The target is a DUF2867 domain-containing protein from Alteromonadales.

Target sequence: MNGIPTKSSVYQYVHDASFADGFSSLTGYENQSALDMYLSLIQETPVWINMLMSLRNKVVSKFGLKDLGHLAEIEPSKLSSDYKIGDRVGIFILSANEHNEIILEDSDKHLNVKISFYIEPNGKTATVYLNTVVHVKNTLGKVYMFFVGPVHKIIVPSILKKLPRP

Starting nanobody, numbered sequentially: QVQLQESGGGLVQPGGSLRLSCAASGSTFEYYRVGWYRQVPGKERELVATIGSGGNEKFADSARGRFTISRGNAKNTVYLQMNNLKPEDTAVYYCWSRSIRSVSSGTWGQGTQVTVSS

The predicted pose of the binder on its target:
Amino acid sequence: MNGIPTKSSVYQYVHDASFADGFSSLTGYENQSALDMYLSLIQETPVWINMLMSLRNKVVSKFGLKDLGHLAEIEPSKLSSDYKIGDRVGIFILSANEHNEIILEDSDKHLNVKISFYIEPNGKTATVYLNTVVHVKNTLGKVYMFFVGPVHKIIVPSILKKLPRP
Amino acid sequence: QVQLQESGGGLVQPGGSLRLSCAASGSTFEYYRVGWYRQVPGKERELVATIGSGGNEKFADSARGRFTISRGNAKNTVYLQMNNLKPEDTAVYYCWSRSIRSVSSGTWGQGTQVTVSS
């Protein structure tokens, strides 16, 4: 099992994905939208993850892959309600914006990446999922995911740990 | 919501320094991103710097290298150290904060005037 909940809208893309992984965390919940929580969470990304992203960007530029920039290149005070489908959210494009789930996408000639931030509420708490589905388009994309996949399994749980405890 | 009180503004010569303080009342900044925006009359507020609960900092390009943002020893205070001030830094500086649980754009202070002039 890849850990992606069947109720997530990205689940439909898992069957033919080159890489699919889902991580979750239990957090206190006050009925924030998925976009609200994502925007707040990604800005709190630990410093060591930002350093890893910088190293990754240097390495991939040597092989002609896209420099993704920084995950938290967003305006801190911008309201979630000011985002529309198709807007840039950091390095991704917002492709779906429901109260309990957003979908963020990035695609180039090597890869298609779909990120789902999915909330399962339970009263004053919620289980939050960060789901990643990747479709590789060529051999360079396949090699990239072979090396990045293991690192991804460390990074995503570490980001989720920044959510407030229940 | 927290209530915010700025202090430390004033008049300073070009090249000088000022330290702005923002204090929360009735709460702490735990689980908050806190920082500073500034506004010149007739223009929109612009980001200067923010700091997250884990210490993650964000600076506008105009502030990078000259300004430092930090949390105080008490969890209810954030400081902006402004060095090598230029006339274009003249503005009203607003403290801003937002919790990870907020559904709003956050909370703003009343502002403190910073004037950089000969």
């Amino acid at each position: 099992m890849n850990g992606i909940p069947t109720k997530s809208s990205v689940y439909q893309y898992v069957h033919d994905a080159s890489f699919a992984d889902g991580f979750s965390s239990l957090t206190g919940y006050e009925n924030q939208s998925a976009l609200d929580m994502y925007l707040s969470l990604i800005q709190e990304t630990p410093v060591w993850i930002n350093m890893l992203m910088s190293l990754r960007n240097k390495v991939v530029s040597k092989f002609g892959l896209k420099d993704l920039g920084h995950l938290a290149e967003i305006e801190p005070s911008k309201l979630s309600s000011d985002y529309k489908i198709g807007d840039r959210v950091g390095i991704f494009i917002l492709s779906a914006n429901e109260h309990n789930e957003i979908i963020l996408e990035d695609s180039d000639k090597h890869l298609n990446v779909k990120i789902s931030f999915y909330i399962e509420p339970n009263g004053k708490t919620a289980t939050v999922y960060l789901n990643t589905v990747v479709h590789v388009k060529n051999t360079l994309g396949k090699v990239y995911m072979f090396f990045v996949g293991p690192v991804h399994k460390i990074i995503v749980p570490s980001i989720l740990k920044k959510l407030p405890r229940p | 919501q927290v209530q915010l009180q700025e202090s430390g503004g004033g008049l300073v010569q070009p090249g000088g320094s000022l330290r702005l303080s923002c204090a929360a009342s009735g709460s702490t900044f735990e689980y908050y991103r806190v920082g500073w925006y500034r506004q010149v009359p007739g223009k929109e507020r612009e980001l200067v710097a923010t700091i997250g609960s884990g210490g993650n900092e964000k600076f506008a390009d105009s502030a990078r290298g000259r300004f430092t943002i930090s949390r105080g020893n008490a969890k209810n205070t954030v400081y902006l150290q402004m060095n090598n001030l230029k006339p274009e830094d003249t503005a009203v500086y607003y403290c801003w904060s937002r919790s990870i649980r907020s559904v709003s754009s956050g909370t703003w202070g009343q502002g403190t005037q910073v004037t950089v002039s000969s």

All structures and effects described here come from computer prediction, not measurement.

## G54L

Q: In the binder's CDR2, G54 only grazes target E44. What does G54L do?

A: The variant underperforms the starting design in silico, which remains the parent. No reliable binding arrangement emerges, so contacts cannot explain why.

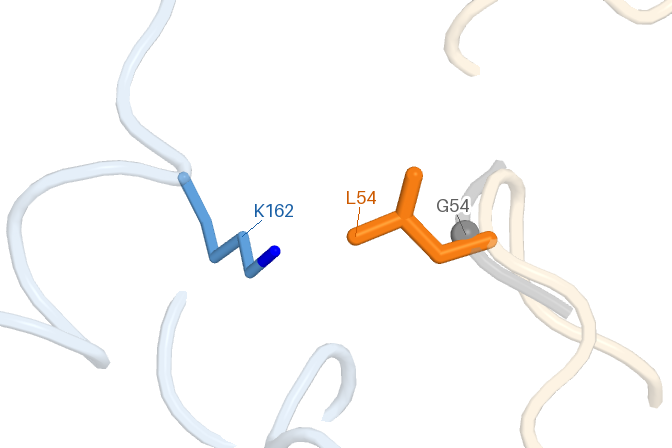
G54L near target K162, with the old side chain gray, the new one orange and target residues blue. The close-ups each come from a single predicted structure, whose polar contacts are dashed; the discussion ignores those that don't recur across predictions.

## R101Y

Q: CDR3's R101 lies against target E30 and P164 and hydrogen-bonds to the target's R165 backbone. How does R101Y fare?

A: It far outperforms the parent in silico and replaces it. Y101 still rests on target P164, and its backbone now bonds to target S40. Binder S102 and V103 gain hydrogen bonds to target D36, suggesting that the ring lets the loop sit better.

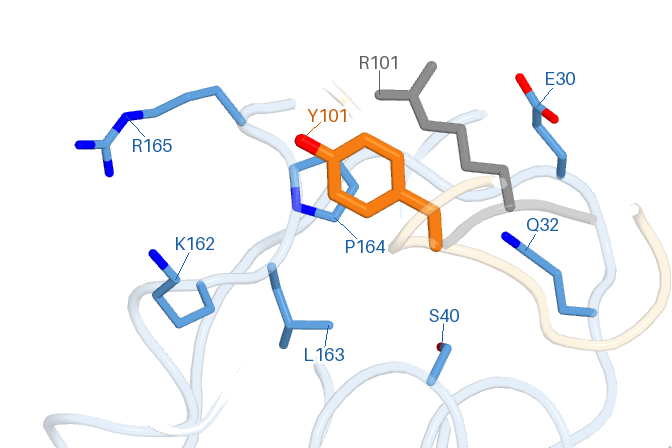
R101Y among target E30, S40, P164 and R165.

## R98E and S104A

Q: In CDR3, R98 forms a salt bridge with target E44, and S104 hydrogen-bonds to target D36. What follows from R98E with S104A?

A: The pair is predicted to be highly deleterious, and the parent stays. Placement becomes uncertain. Repulsion from target E44 and a missing hydroxyl are both plausible causes.

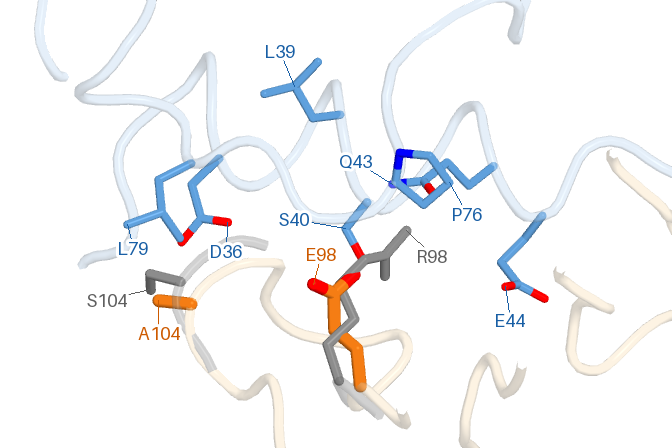
R98E and S104A near target D36, Q43 and E44.

## G52Y and S53L

Q: CDR2's G52 and S53 each skim target E44. What happens with G52Y and S53L?

A: Together they are expected to hurt badly and are dropped. There is no dependable model of the complex, though two bulky side chains may crowd this turn.

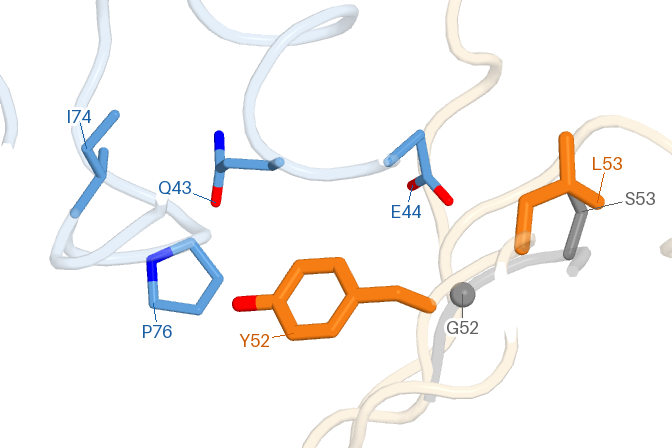
G52Y and S53L near target Q43 and E44.

## R33I and Y101T

Q: CDR1's R33 bonds to the target's Q43 backbone and pairs with its E44, while binder Y101 contacts target S40 and P164. How do R33I and Y101T compare?

A: This variant underperforms heavily in silico and is discarded. It finds no convincing position on the target, perhaps because a charge and a ring vanish together.

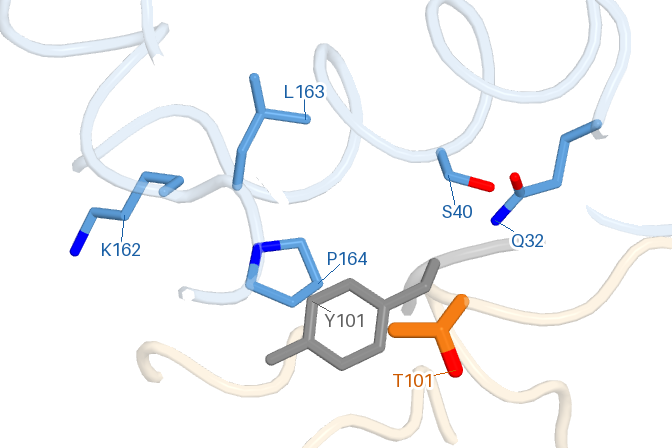
Y101T near target S40 and P164.

## N56A and R98K

Q: CDR2's N56 hydrogen-bonds to the target's T45 backbone, and binder R98 pairs with target E44. What comes of N56A with R98K?

A: The swaps are predicted to be very damaging, so neither is kept. The binder shifts, with A56 against target E44 and K98 just brushing target S40. Retaining a positive charge does not preserve the salt bridge here.

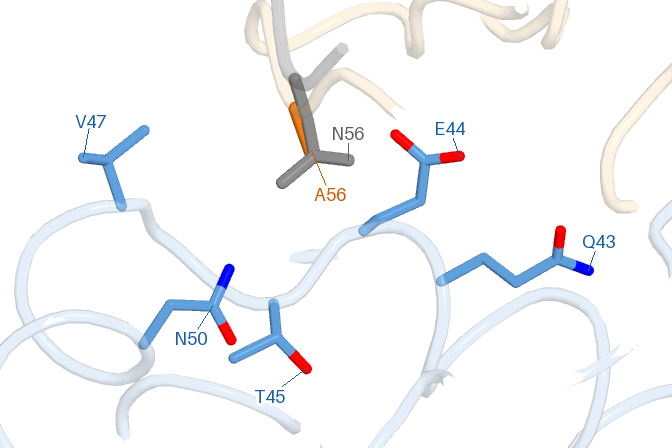
N56A near target E44 and T45.

## G54E and G106Q

Q: Neither G54 in CDR2 nor G106 in CDR3 holds a steady target contact. What do G54E and G106Q do?

A: The pair is predicted to be beneficial and enters the parent. E54 forms a salt bridge with target K162, an option leucine lacked. Q106 bonds to the target's S77 backbone and lies against its S77 and L79. Either new foothold could explain the gain.

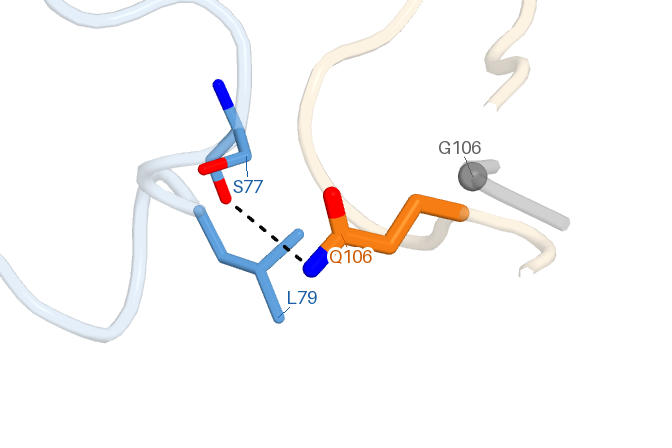
G106Q beside target S77 and L79.

## R33K

Q: Binder R33 engages both the target's Q43 backbone and its E44 side chain. How does R33K fare?

A: It is expected to hurt, and arginine stays. K33 keeps the salt bridge but not the backbone bond, and binder R98 loses its own bridge to target E44. Arginine's broad head, with more hydrogen-bond donors, probably organizes this patch better.

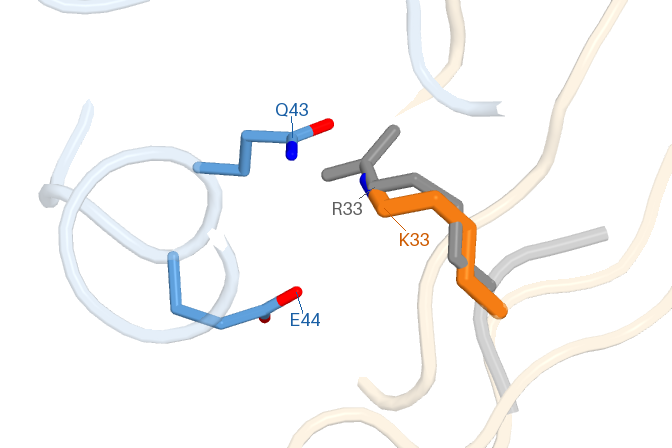
R33K beside target Q43 and E44.

## G52L and I100L

Q: Binder G52 skims target E44, and CDR3's I100 rests against it. What is the effect of G52L with I100L?

A: The variant falls away, greatly underperforming the parent in silico. L52 adds little contact, while L100 stays on target E44 and gains a backbone bond to target S40. Binder E54 loses its bridge to target K162, possibly because the added bulk displaces CDR2.

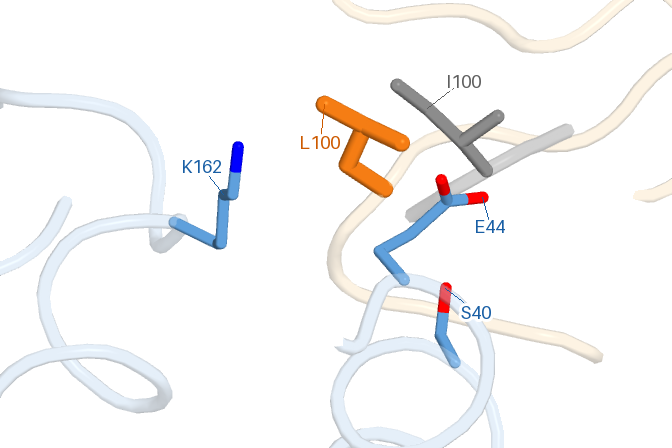
I100L near target S40, E44 and K162.

## S102D and Q106L

Q: Binder S102 hydrogen-bonds to target D36, and binder Q106 contacts target S77 and L79. What about S102D with Q106L?

A: They are predicted to be strongly deleterious and are set aside. D102 puts a negative charge near target D36, while L106 keeps the packing but cannot bond to the target's S77 backbone. Both changes plausibly cost something.

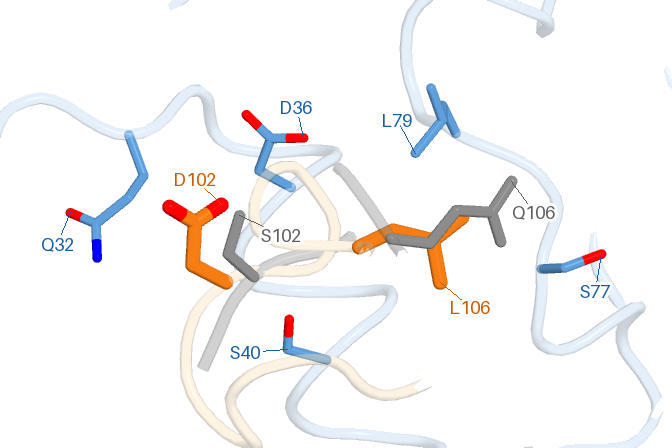
S102D and Q106L near target D36, S77 and L79.

## S102Y and S104N

Q: Binder S102 bonds to target D36, while binder S104 lightly touches target D36, L79 and S80. What do S102Y and S104N bring?

A: The combination is predicted to be advantageous and becomes the parent. Y102 settles against target Q32 and M37. N104 bonds to target D36 through its backbone and also to target S80. Ring packing and added hydrogen bonds may share the credit.

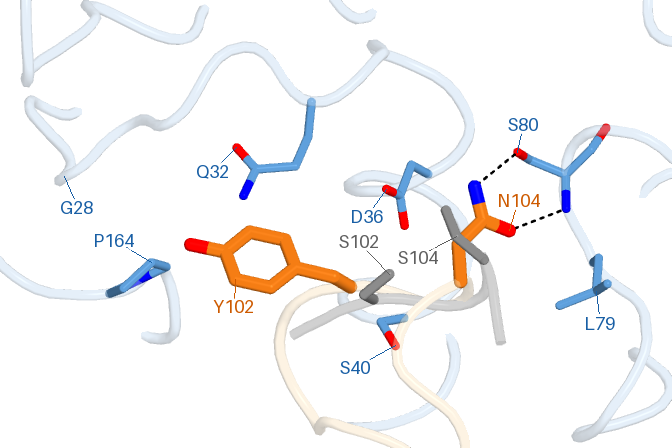
S102Y and S104N among target Q32, D36 and S80.

## R33M and Y102L

Q: Binder R33 pairs with target E44, and binder Y102 covers target Q32 and M37. How do R33M and Y102L fare?

A: They are expected to hurt considerably, leaving the parent unchanged. M33 lies against target Q43, L102 hardly reaches the target, and binder R98 lets go of target Q43 and E44. Aliphatic side chains seem poor substitutes at one or both positions.

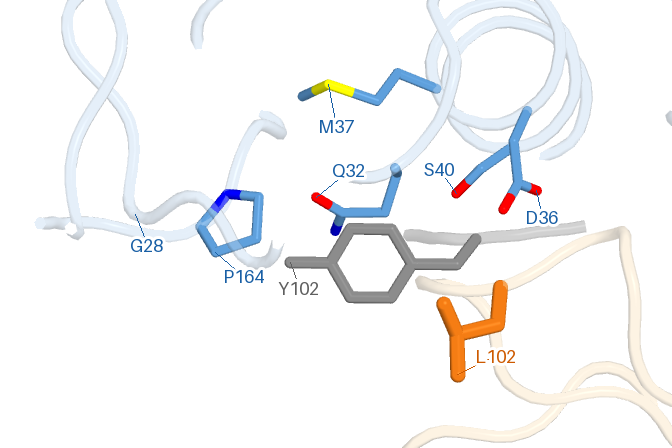
Y102L near target Q32, D36, M37 and S40.

## W96Y and Y101I

Q: CDR3's W96 sits on target P76 and S77, and binder Y101 on target L163 and P164. What results from W96Y with Y101I?

A: In silico the variant underperforms by a wide margin and is not retained. Y96 keeps only target S77, and I101 only target P164. The smaller side chains probably cover too little surface.

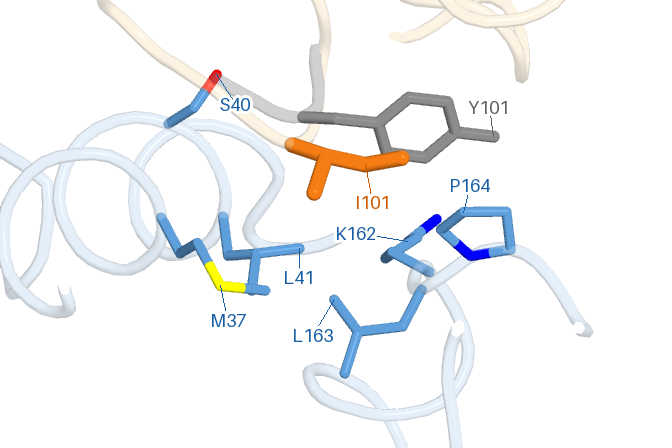
Y101I near target L163 and P164.

## V103P

Q: CDR3's V103 makes backbone hydrogen bonds to target D36 and S40 and nestles against target D36, L39 and S80. What does V103P do?

A: The swap is predicted to be severely damaging, so valine remains. P103 retains only packing against target D36. Proline lacks a backbone NH and restricts the loop's shape, which likely explains the lost bonds.

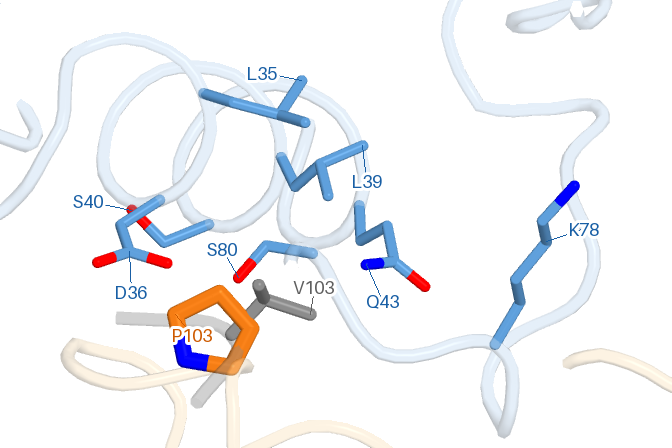
V103P among target D36, L39, S40 and S80.

## W96I and I100N

Q: Binder W96 rests on target P76 and S77, and binder I100 on target E44. How does W96I with I100N compare?

A: A large loss is expected, and the parent stands. No trustworthy docking emerges, so reduced nonpolar packing is only a guess at the cause.

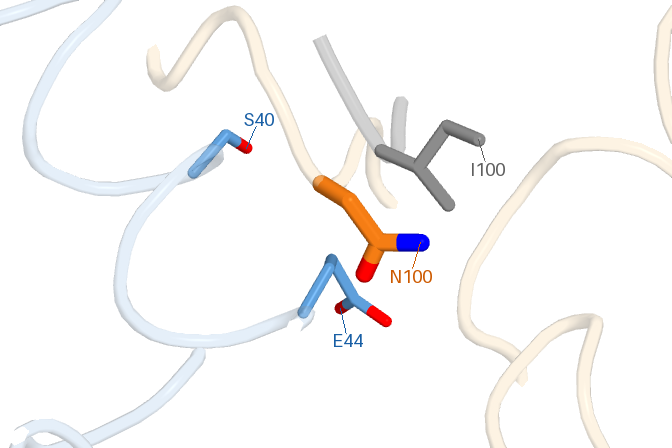
I100N near target S40 and E44, with the variant laid onto the parent's pose.

## S99V and Y102Q

Q: In CDR3, the S99 backbone bonds to target S40, and Y102 lies on target Q32 and M37. What follows from S99V and Y102Q?

A: Both are dropped, as the pair is predicted to be highly deleterious. V99 has no lasting contact. Q102 keeps target Q32 and bonds to target E30 but leaves target M37. Binder R98 also loses target Q43 and P76, suggesting a disturbed loop.

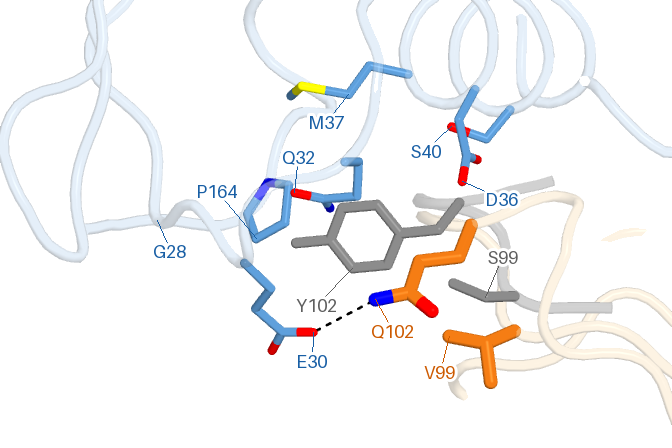
S99V and Y102Q near target E30, Q32, M37 and S40.

## Y101E and N104D

Q: Binder Y101 covers target L163 and P164, and binder N104 links target D36 and S80. What happens with Y101E and N104D?

A: The variant underperforms in silico and is passed over. E101 keeps target P164 but loses target L163. D104 preserves the hydrogen bonds but brings like charge near target D36. Repulsion, thinner packing or both may be responsible.

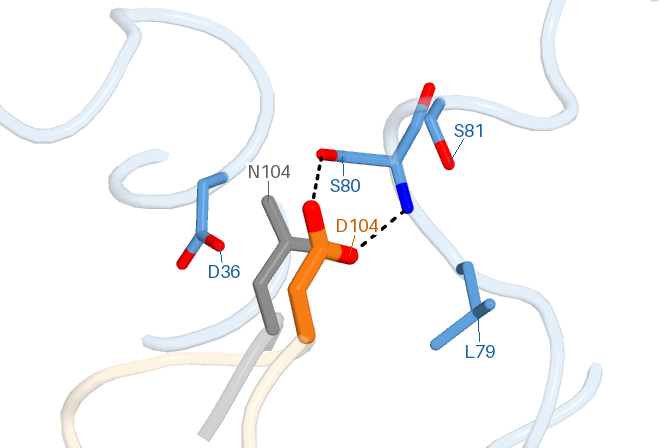
N104D near target D36, L79 and S80.

## I100F and Y102V

Q: Binder I100 leans on target E44, and binder Y102 on target Q32 and M37. What do I100F and Y102V do?

A: They are expected to hurt greatly, and the parent is kept. The binder moves, and F100 lands against target S40, L41, L163 and P164. V102 has no steady contact, and binder R98 loses target Q43 and E44. The new packing apparently cannot repay those losses.

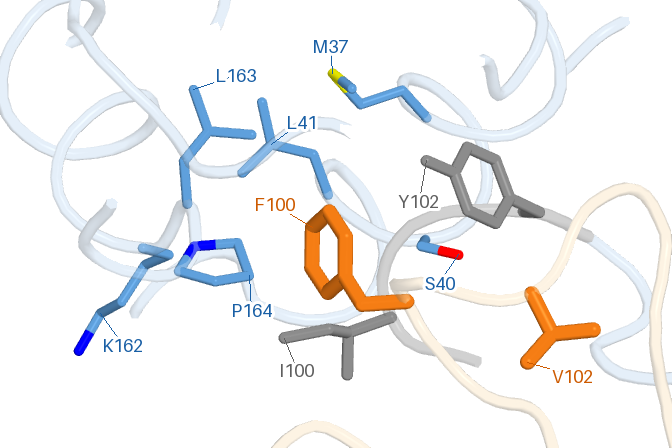
I100F and Y102V near target M37, S40, L41 and P164, with the old binder laid onto the new pose.

## What the predictions favor

The best design carries G54E, R101Y, S102Y, S104N and G106Q, and far outperforms the start in silico: QVQLQESGGGLVQPGGSLRLSCAASGSTFEYYRVGWYRQVPGKERELVATIGSEGNEKFADSARGRFTISRGNAKNTVYLQMNNLKPEDTAVYYCWSRSIYYVNSQTWGQGTQVTVSS

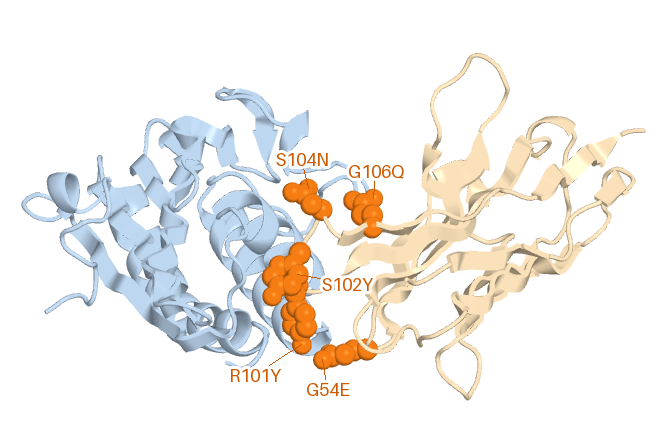
The final complex, with the target pale blue, the binder pale orange and changed side chains as orange spheres.

The predictions favor a CDR3 that lies along the target's D36 to E44 helix. Binder V103 needs to keep its backbone bonds to target D36 and S40, with I100 resting on target E44. Tyrosine is preferred at binder 101, against target L163 and P164, and at 102, against target Q32 and M37. Binder W96, helped by framework Y37 and W108, covers the target's E75 to S77 loop.

The favored polar contacts are arginines at binder 33 and 98 for target E44, glutamate at 54 for target K162, and neutral amides at 104 and 106 for target S80 and S77.

The models disfavor proline at binder 103, lysine at 33 and leucine at 54. Variants with acids near target D36, bulk at binder 52, or smaller replacements for the CDR3 rings also fare worse, although that evidence comes from paired swaps and is less certain for any one position.